# Reshaping a nanobody against the repressor NrdR

The target, the transcriptional repressor NrdR from Synechococcus sp.: MQCPSCQNTDSRVLESRAADGGRSVRRRRECLNCEFRFTTYERVETVPITVIKRNGNREIFSRSKLLHGLNRACEKTGLDTSRLESLVEELELRLQQRTGKEVSSTEIGEFVLRDLKQISEVAYIRFASVYRQFRGIDDFVSTLETLNADQEQNHLATVR

The starting nanobody: QGQLVESGGGLVQPGGSLRLSCADAGDTFGRDLMAWYRQAPGKERELVARINVFGSTDYADFVKGRFTISRDNAKSTLYLQMNSLKPEDTAMYYCAREDILTLSPDYWGQGTRVTVSA

This is the structural model for those sequences.
């Protein structure tokens, strides 16, 4: 670790403690060359995930912004907020495991829709209306037909 | 795609009120998350309030109940009722359409100026 004062790389650790809820380690260091004392933070490297919006603009994925938008869309649906937290955690883990750290907003929206459908049909409809930018009742009808198509797909084997 | 046009800004004394309006000339209003942002000279744009199609709202902490965001989907119009105005509310106010997945503006209006001074 390079000393901020003299640029020597030899230092000793005087103290270590957990920081940021255990996600990093704070260390107090002393330079072995000039005795300058400084603080360093040690954390797991994560790569920023880029969201490619429908308009082509690029933006850094924010777990907290996505979760906040979902909480607002799913208000009054009876859905436990901890279920939305788990959904977003799973999504973020999948994105961090990808070779490329880019994702389209469409991929994110479809992941959310798929998981909400299993959790709450009311939350699914409410989120779909905002995510797909419904303009009127016809869009609601189309979304309900998609839910019914899932039931029809479950019966495909019995028809054949 | 329509253009967002703000109006209702002006000069007002401290403690006064203004009602900002944002009209969308296109037909994209009411499909997305709508928001008001403001920018004081030399500062970055900051969120004032947002409202989704269901009427659920967010307010910045500095609003402290003084402002109310609302929307009229039939008229394709977004509003900001601003009460108990303070000199620190002086800024250019912008209407924006936001993406629910990123909570960030996709499109901005040209802005309307609000000046609060004695």
């Amino acid at each position: 670790m390079q000393c901020p004062s003299c640029q020597n790389t030899d230092s000793r650790v005087l103290e270590s403690r957990a920081a940021d809820g255990g996600r990093s380690v704070r260390r107090r260091r002393e330079c072995l060359n000039c005795e300058f004392r400084f603080t360093t933070y040690e954390r797991v490297e994560t790569v920023p995930i880029t969201v490619i919006k429908r308009n082509g603009n690029r933006e850094i994925f924010s777990r907290s912004k996505l979760l906040h938008g979902l909480n607002r869309a799913c208000e009054k649906t009876g859905l436990d907020t901890s279920r939305l937290e788990s959904l977003v955690e799973e999504l973020e883990l999948r994105l961090q495991q990808r070779t490329g750290k880019e994702v389209s907003s469409t991929e994110i929206g479809e992941f959310v829709l798929r998981d909400l459908k299993q959790i709450s049909e009311v939350a699914y409809i409410r989120f779909a209306s905002v995510y797909r930018q419904f303009r009127g009742i016809d869009d609601f009808v189309s979304t309900l037909e998609t839910l019914n198509a899932d039931q029809e797909q479950n019966h495909l084997a019995t028809v054949r | 795609q329509g253009q967002l046009v703000e109006s209702g800004g002006g000069l007002v004394q401290p403690g006064g009120s203004l009602r900002l309006s944002c009209a969308d000339a296109g037909d994209t209003f009411g499909r997305d998350l709508m928001a008001w942002y403001r920018q004081a000279p030399g500062k970055e744009r900051e969120l004032v309030a947002r409202i989704n199609v269901f009427g659920s709202t967010d307010y910045a902490d500095f609003v402290k109940g003084r402002f109310t965001i609302s929307r009229d989907n039939a008229k394709s119009t977004l509003y900001l009722q601003m009460n108990s105005l303070k000199p620190e509310d002086t800024a250019m106010y912008y209407c924006a359409r936001e993406d629910i997945l990123t909570l960030s503006p996709d499109y901005w209006g040209q802005g309307t100026r609000v000046t609060v001074s004695a």

Nothing here is measured in a laboratory: structures and binding outcomes alike are computed. Numbering runs sequentially along each chain and follows no antibody scheme.

The site is largely helical. The nanobody's CDR3 sets I100 and L101 against a hydrophobic patch that includes target I108, F127, V130 and Y131, while its polar residues meet target K53 and E59 on the strands. CDR2 lies near target H68, R72 and R126, and CDR1 reaches the target loop from Q133 to R135. Each trial is compared with the parent sequence, the best design so far.

## Trial 1: I100W/L103D

With I100W/L103D, predicted binding is far weaker, and the pair is discarded. In the parent's CDR3, I100 rests on target G69, F127 and V130, and L103 on target K65, H68 and G69. The variant cannot be placed reliably, so its contacts are unknown. Tryptophan may be too bulky, or aspartate too costly to bury.

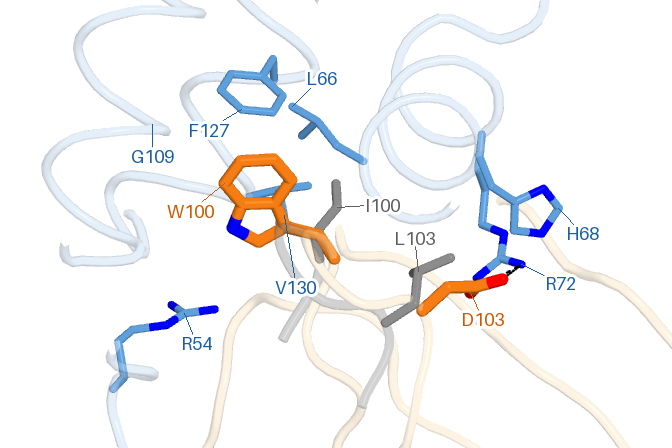
I100W/L103D near target H68, R72, F127 and V130, with old side chains gray, new ones orange and target residues blue. The close-ups each come from a single predicted structure, whose polar contacts are dashed; the text follows the consensus of the predictions, so the two can differ.

## Trial 2: L101I

L101I brings a predicted gain and enters the parent sequence. This CDR3 leucine touches target S105, I108, G109, F127 and Y131; isoleucine keeps S105, I108 and Y131. Nearby, binder T102 gains packing on target K53, and the D106 backbone hydrogen-bonds to target N55. Branching closer to the backbone may seat the whole loop better while keeping the position hydrophobic.

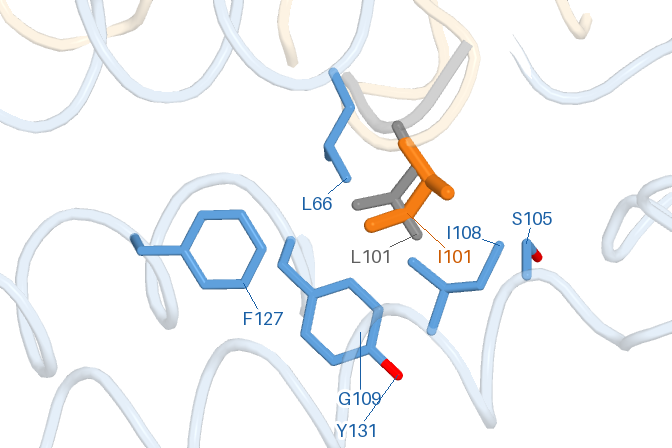
L101I among target S105, I108, G109, F127 and Y131.

## Trial 3: V53Y/I100F

V53Y/I100F leaves computed binding about level, so the parent stays. In CDR2, tyrosine only grazes target V130, much as valine does. In CDR3, F100 keeps target G69, F127 and V130 and trades Y131 for L70 and A73, while binder I101 also loses Y131. A phenyl ring seems to fit here, but by redistributing the packing.

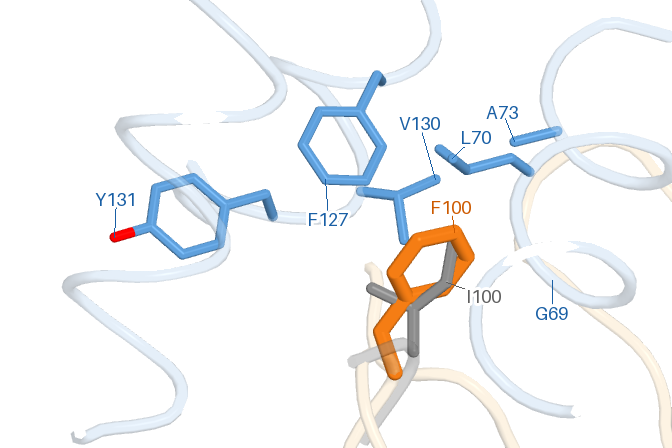
I100F with target G69, L70, A73, F127, V130 and Y131.

## Trial 4: R97H/D99N

After R97H/D99N, predicted affinity hardly moves, and neither change is kept. Both CDR3 positions turn glancing contacts into packing, H97 on target Q133 and N99 on target K53. Binder F29 gains the target loop, but F54 leaves target V130 and T102 stops packing on K53. These shifts may cancel.

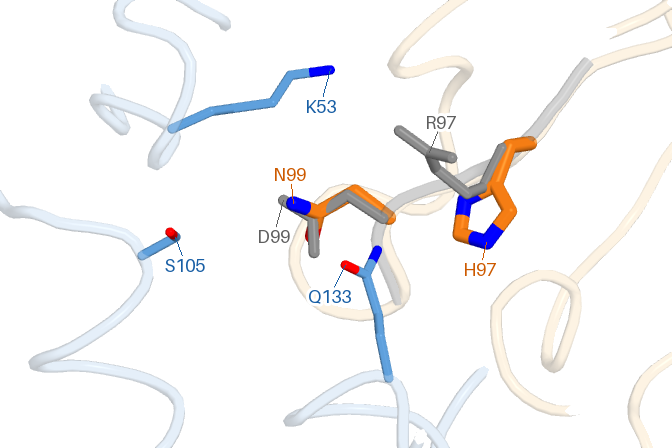
R97H/D99N beside target K53, S105 and Q133.

## Trial 5: D32Y

D32Y makes predicted binding slightly stronger and is carried forward. The CDR1 aspartate scarcely reaches target Q133, whereas tyrosine lies against it. The ring probably gives the glutamine a broader surface to rest on.

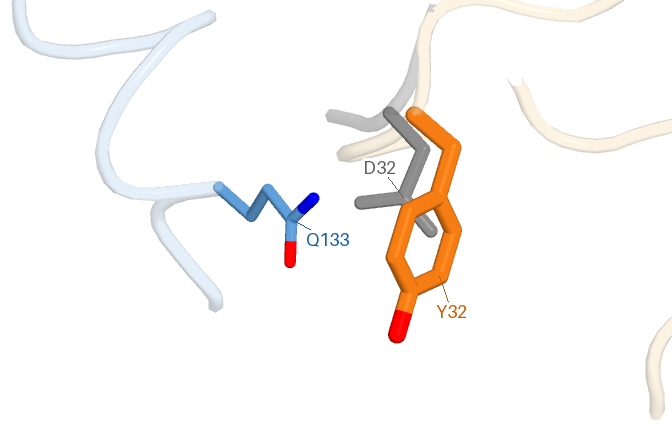
D32Y next to target Q133.

## Trial 6: F54Q

F54Q produces no clear predicted gain or loss, and the parent keeps phenylalanine. This CDR2 ring sits on target R126 and V130. Glutamine still leans on R126 and hydrogen-bonds to its backbone and to target S129, but binder N52 and S56 lose contacts with target R72. The new polar bonds appear only to repay what is lost.

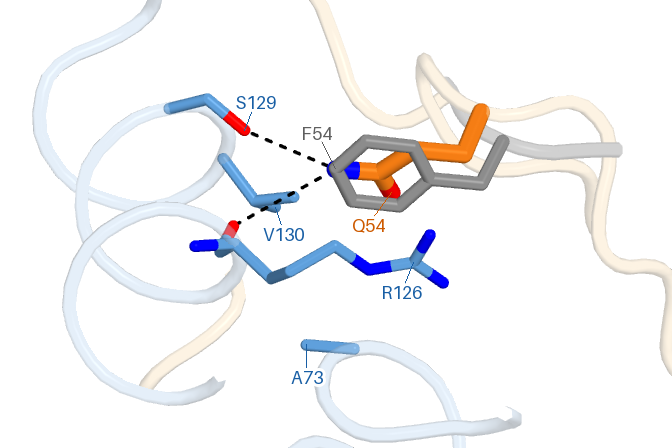
F54Q with target A73, R126, S129 and V130.

## Trial 7: R31S/V53P

With R31S/V53P, predicted affinity increases, and both changes join the parent. In CDR1, R31 touches the target loop but brings its positive charge close to target R135. Serine removes that likely repulsion, stays against target Q133 and F134, and hydrogen-bonds to the F134 backbone. In CDR2, proline settles onto target V130, which valine only brushes. Binder F54 also gains target A73, and I101 gains target F127. Either change, or both, could be responsible.

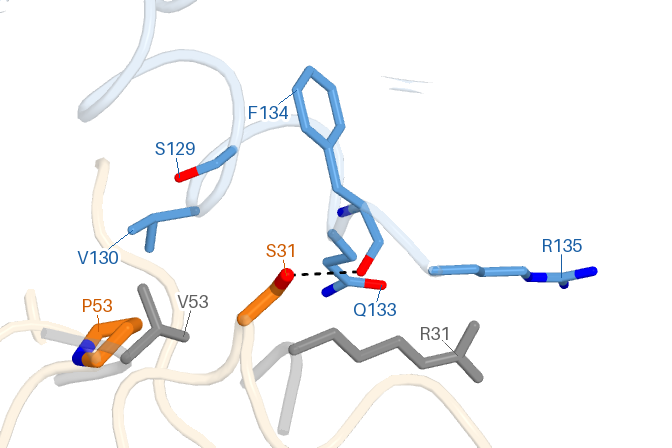
R31S/V53P near target V130, Q133, F134 and R135.

## Trial 8: T28Y

T28Y leaves predicted binding essentially unchanged and is dropped. Threonine and tyrosine both lie against target R135 from CDR1, so the larger ring seems to add little. Across the interface, the binder T102 backbone loses its hydrogen bond to target K65.

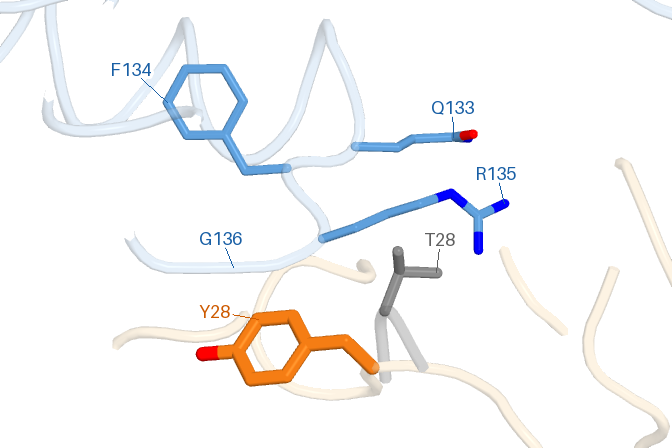
T28Y beside target Q133, F134, R135 and G136.

## Trial 9: S31R/E98L

S31R/E98L sends computed binding down, so the parent stands. Arginine at 31 touches target S129 and F134 and bonds to F134 backbone to backbone, but gives up Q133. Binder T28 loses target R135, and I101 loses target F127. Position 98 in CDR3 has no lasting target contact as either residue, though it could affect loop shape. The result fits a preference for serine at 31 without isolating it.

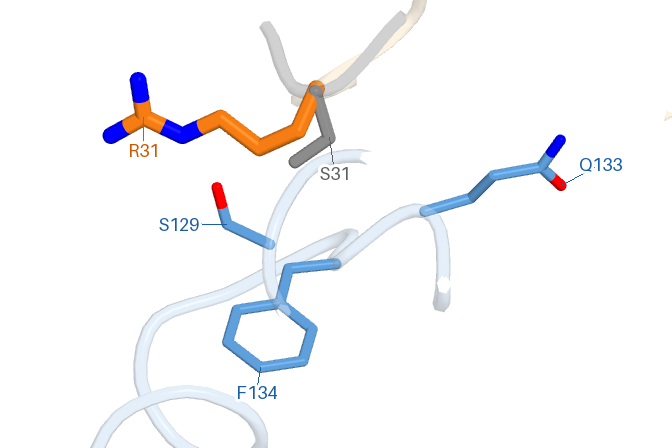
S31R with target S129, Q133 and F134.

## Trial 10: Y32S/L103S

Under Y32S/L103S, predicted affinity holds roughly steady, and the parent is retained. S32 loses the tyrosine's contact with target Q133. S103 gives up packing on target H68 but stays against K65 and hydrogen-bonds to the target backbone at K65 and G69. A small hydroxyl side chain may suit this helix well enough to offset the lost CDR1 contact.

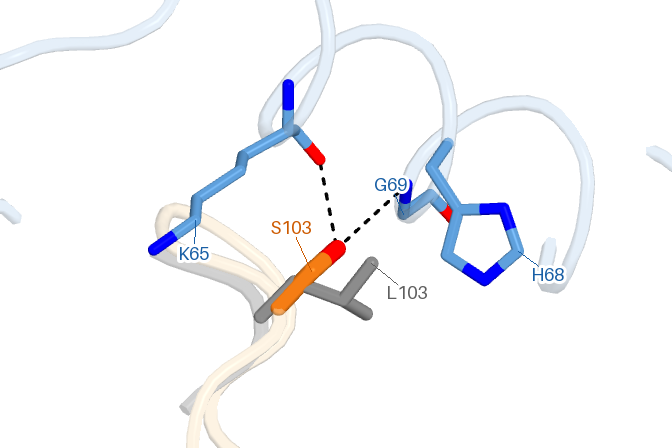
L103S against target K65, H68 and G69.

## Trial 11: P53I/T102Q

P53I/T102Q gives a predicted loss and is set aside. I53 adds target S129 to the V130 contact, yet its CDR2 neighbors N52 and S56 lose their hydrogen bonds to the target R72 backbone. In CDR3, T102 rests on target V51, K53 and E59 and bonds through its backbone to K65. The longer glutamine keeps V51 but shifts to target F61 and S62. Either rearrangement could carry the cost.

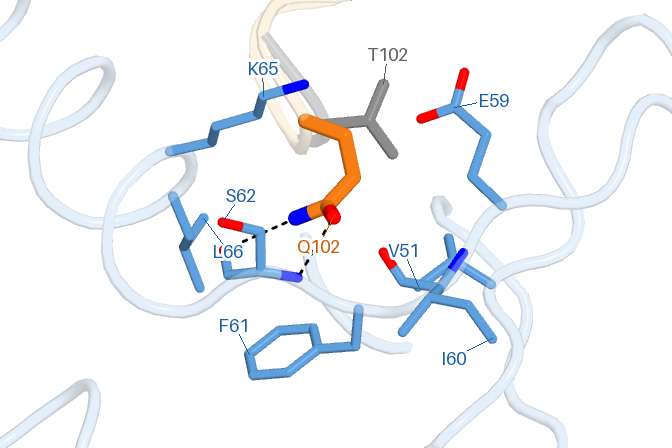
T102Q among target V51, E59, F61, S62 and K65.

## Trial 12: I101V/T102L

With I101V/T102L, predicted affinity decreases, and the parent stays. Valine, a carbon smaller than isoleucine, retains target I108 but loses S105, F127 and Y131. L102 preserves threonine's strand packing without the backbone bond to target K65, and binder D106 loses its salt bridge to target K53. An underfilled patch and a displaced loop are both plausible causes.

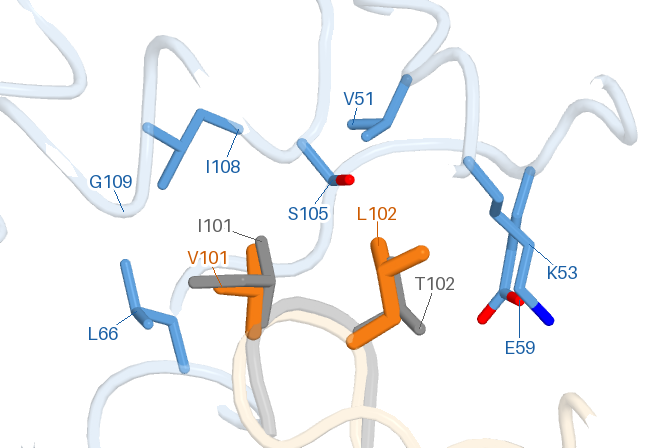
I101V/T102L with target V51, K53, E59, S105 and I108.

## Trial 13: S104Y

S104Y causes a large predicted loss and is rejected. The CDR3 serine hydrogen-bonds to target K53 and E59; with tyrosine, the modelled placement is too uncertain to read. The ring probably cannot fit where serine does, and would hold its hydroxyl too far out for the same bonds.

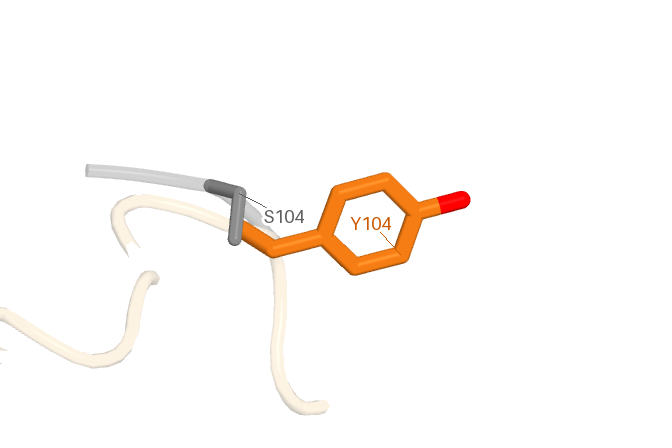
S104Y, with the parent binder overlaid on the new pose.

## Trial 14: D27W/F54D

After D27W/F54D, computed binding goes down sharply, and neither change survives. In CDR1, tryptophan forfeits the salt bridge to target R135 and only skims it, although binder D24 picks up that pairing. In CDR2, aspartate abandons phenylalanine's packing on target A73, R126 and V130. It forms a salt bridge with target R72 but sits near the like charge of target E75. Lost packing and repulsion may both contribute, and the two changes cannot be separated.

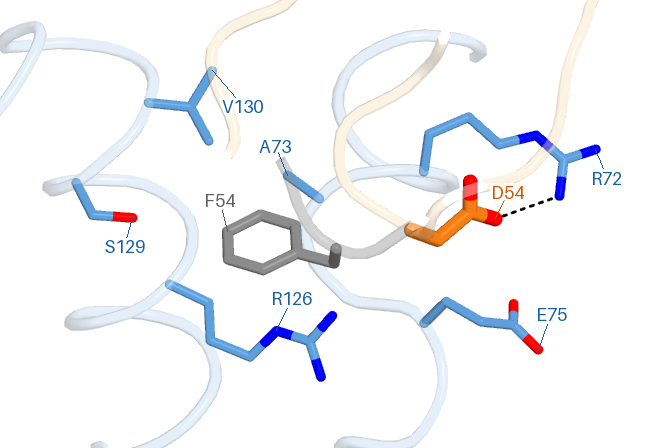
F54D near target R72, A73, E75, R126 and V130.

## Trial 15: L33I/G55L

L33I/G55L yields a slight predicted gain, and both changes are kept. In CDR1, isoleucine rests against target V130, which leucine hardly reaches, and binder L103 regains target G69. Position 55 in CDR2 makes no stable target contact before or after. Closer hydrophobic packing at 33 is the visible explanation, but an indirect effect of G55L remains possible.

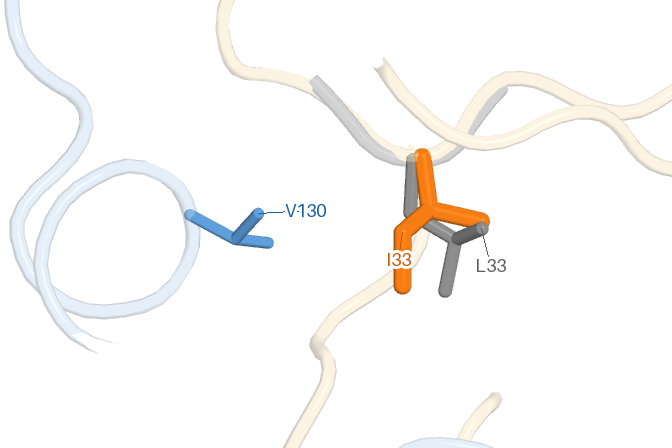
L33I beside target V130.

## The resulting design

The best design carries R31S/D32Y/L33I/V53P/G55L/L101I. Its predicted binding is far stronger than that of the starting nanobody, and its interface is modelled with confidence.

Its sequence: QGQLVESGGGLVQPGGSLRLSCADAGDTFGSYIMAWYRQAPGKERELVARINPFLSTDYADFVKGRFTISRDNAKSTLYLQMNSLKPEDTAMYYCAREDIITLSPDYWGQGTRVTVSA

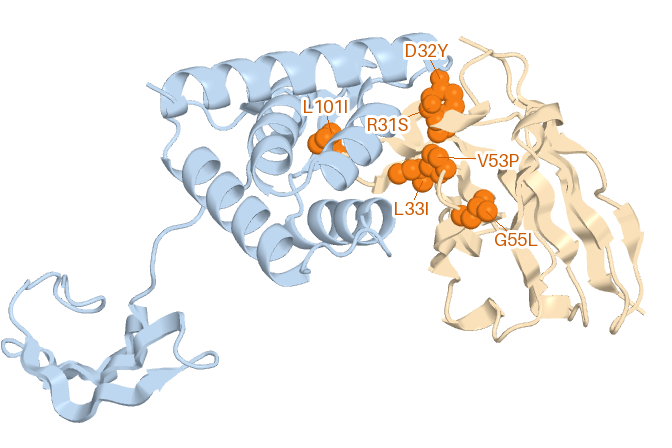
The final complex, with the target pale blue, the binder pale orange and side chains that differ from the start as orange spheres.

## What NrdR wants from a binder

The predictions favor a closely fitted hydrophobic center in CDR3. Isoleucine is preferred over leucine at 101, against target I108, F127 and Y131, while 100 appears to accept isoleucine or phenylalanine. Beside this center, they favor compact polar residues, with binder T102, S104 and D106 gathered around target K53 and E59.

In CDR1, the favored arrangement has aspartate at 27 facing target R135, serine at 31 bonding to the target loop, and tyrosine at 32 for a small benefit. Binder I33 and P53 cover target V130, although their support, like that for S31, comes from paired changes. Binder N52, S56 and D58 engage target R72 but are never varied.

Neutral polar residues appear tolerated at binder 54 and 103, whereas aspartate at either belongs to a pair with a large predicted loss, as does tryptophan at 27 or 100. Paired changes also suggest caution with arginine at 31, valine at 101 and longer side chains at 102. The clearest single change to avoid is a bulky tyrosine in place of binder S104.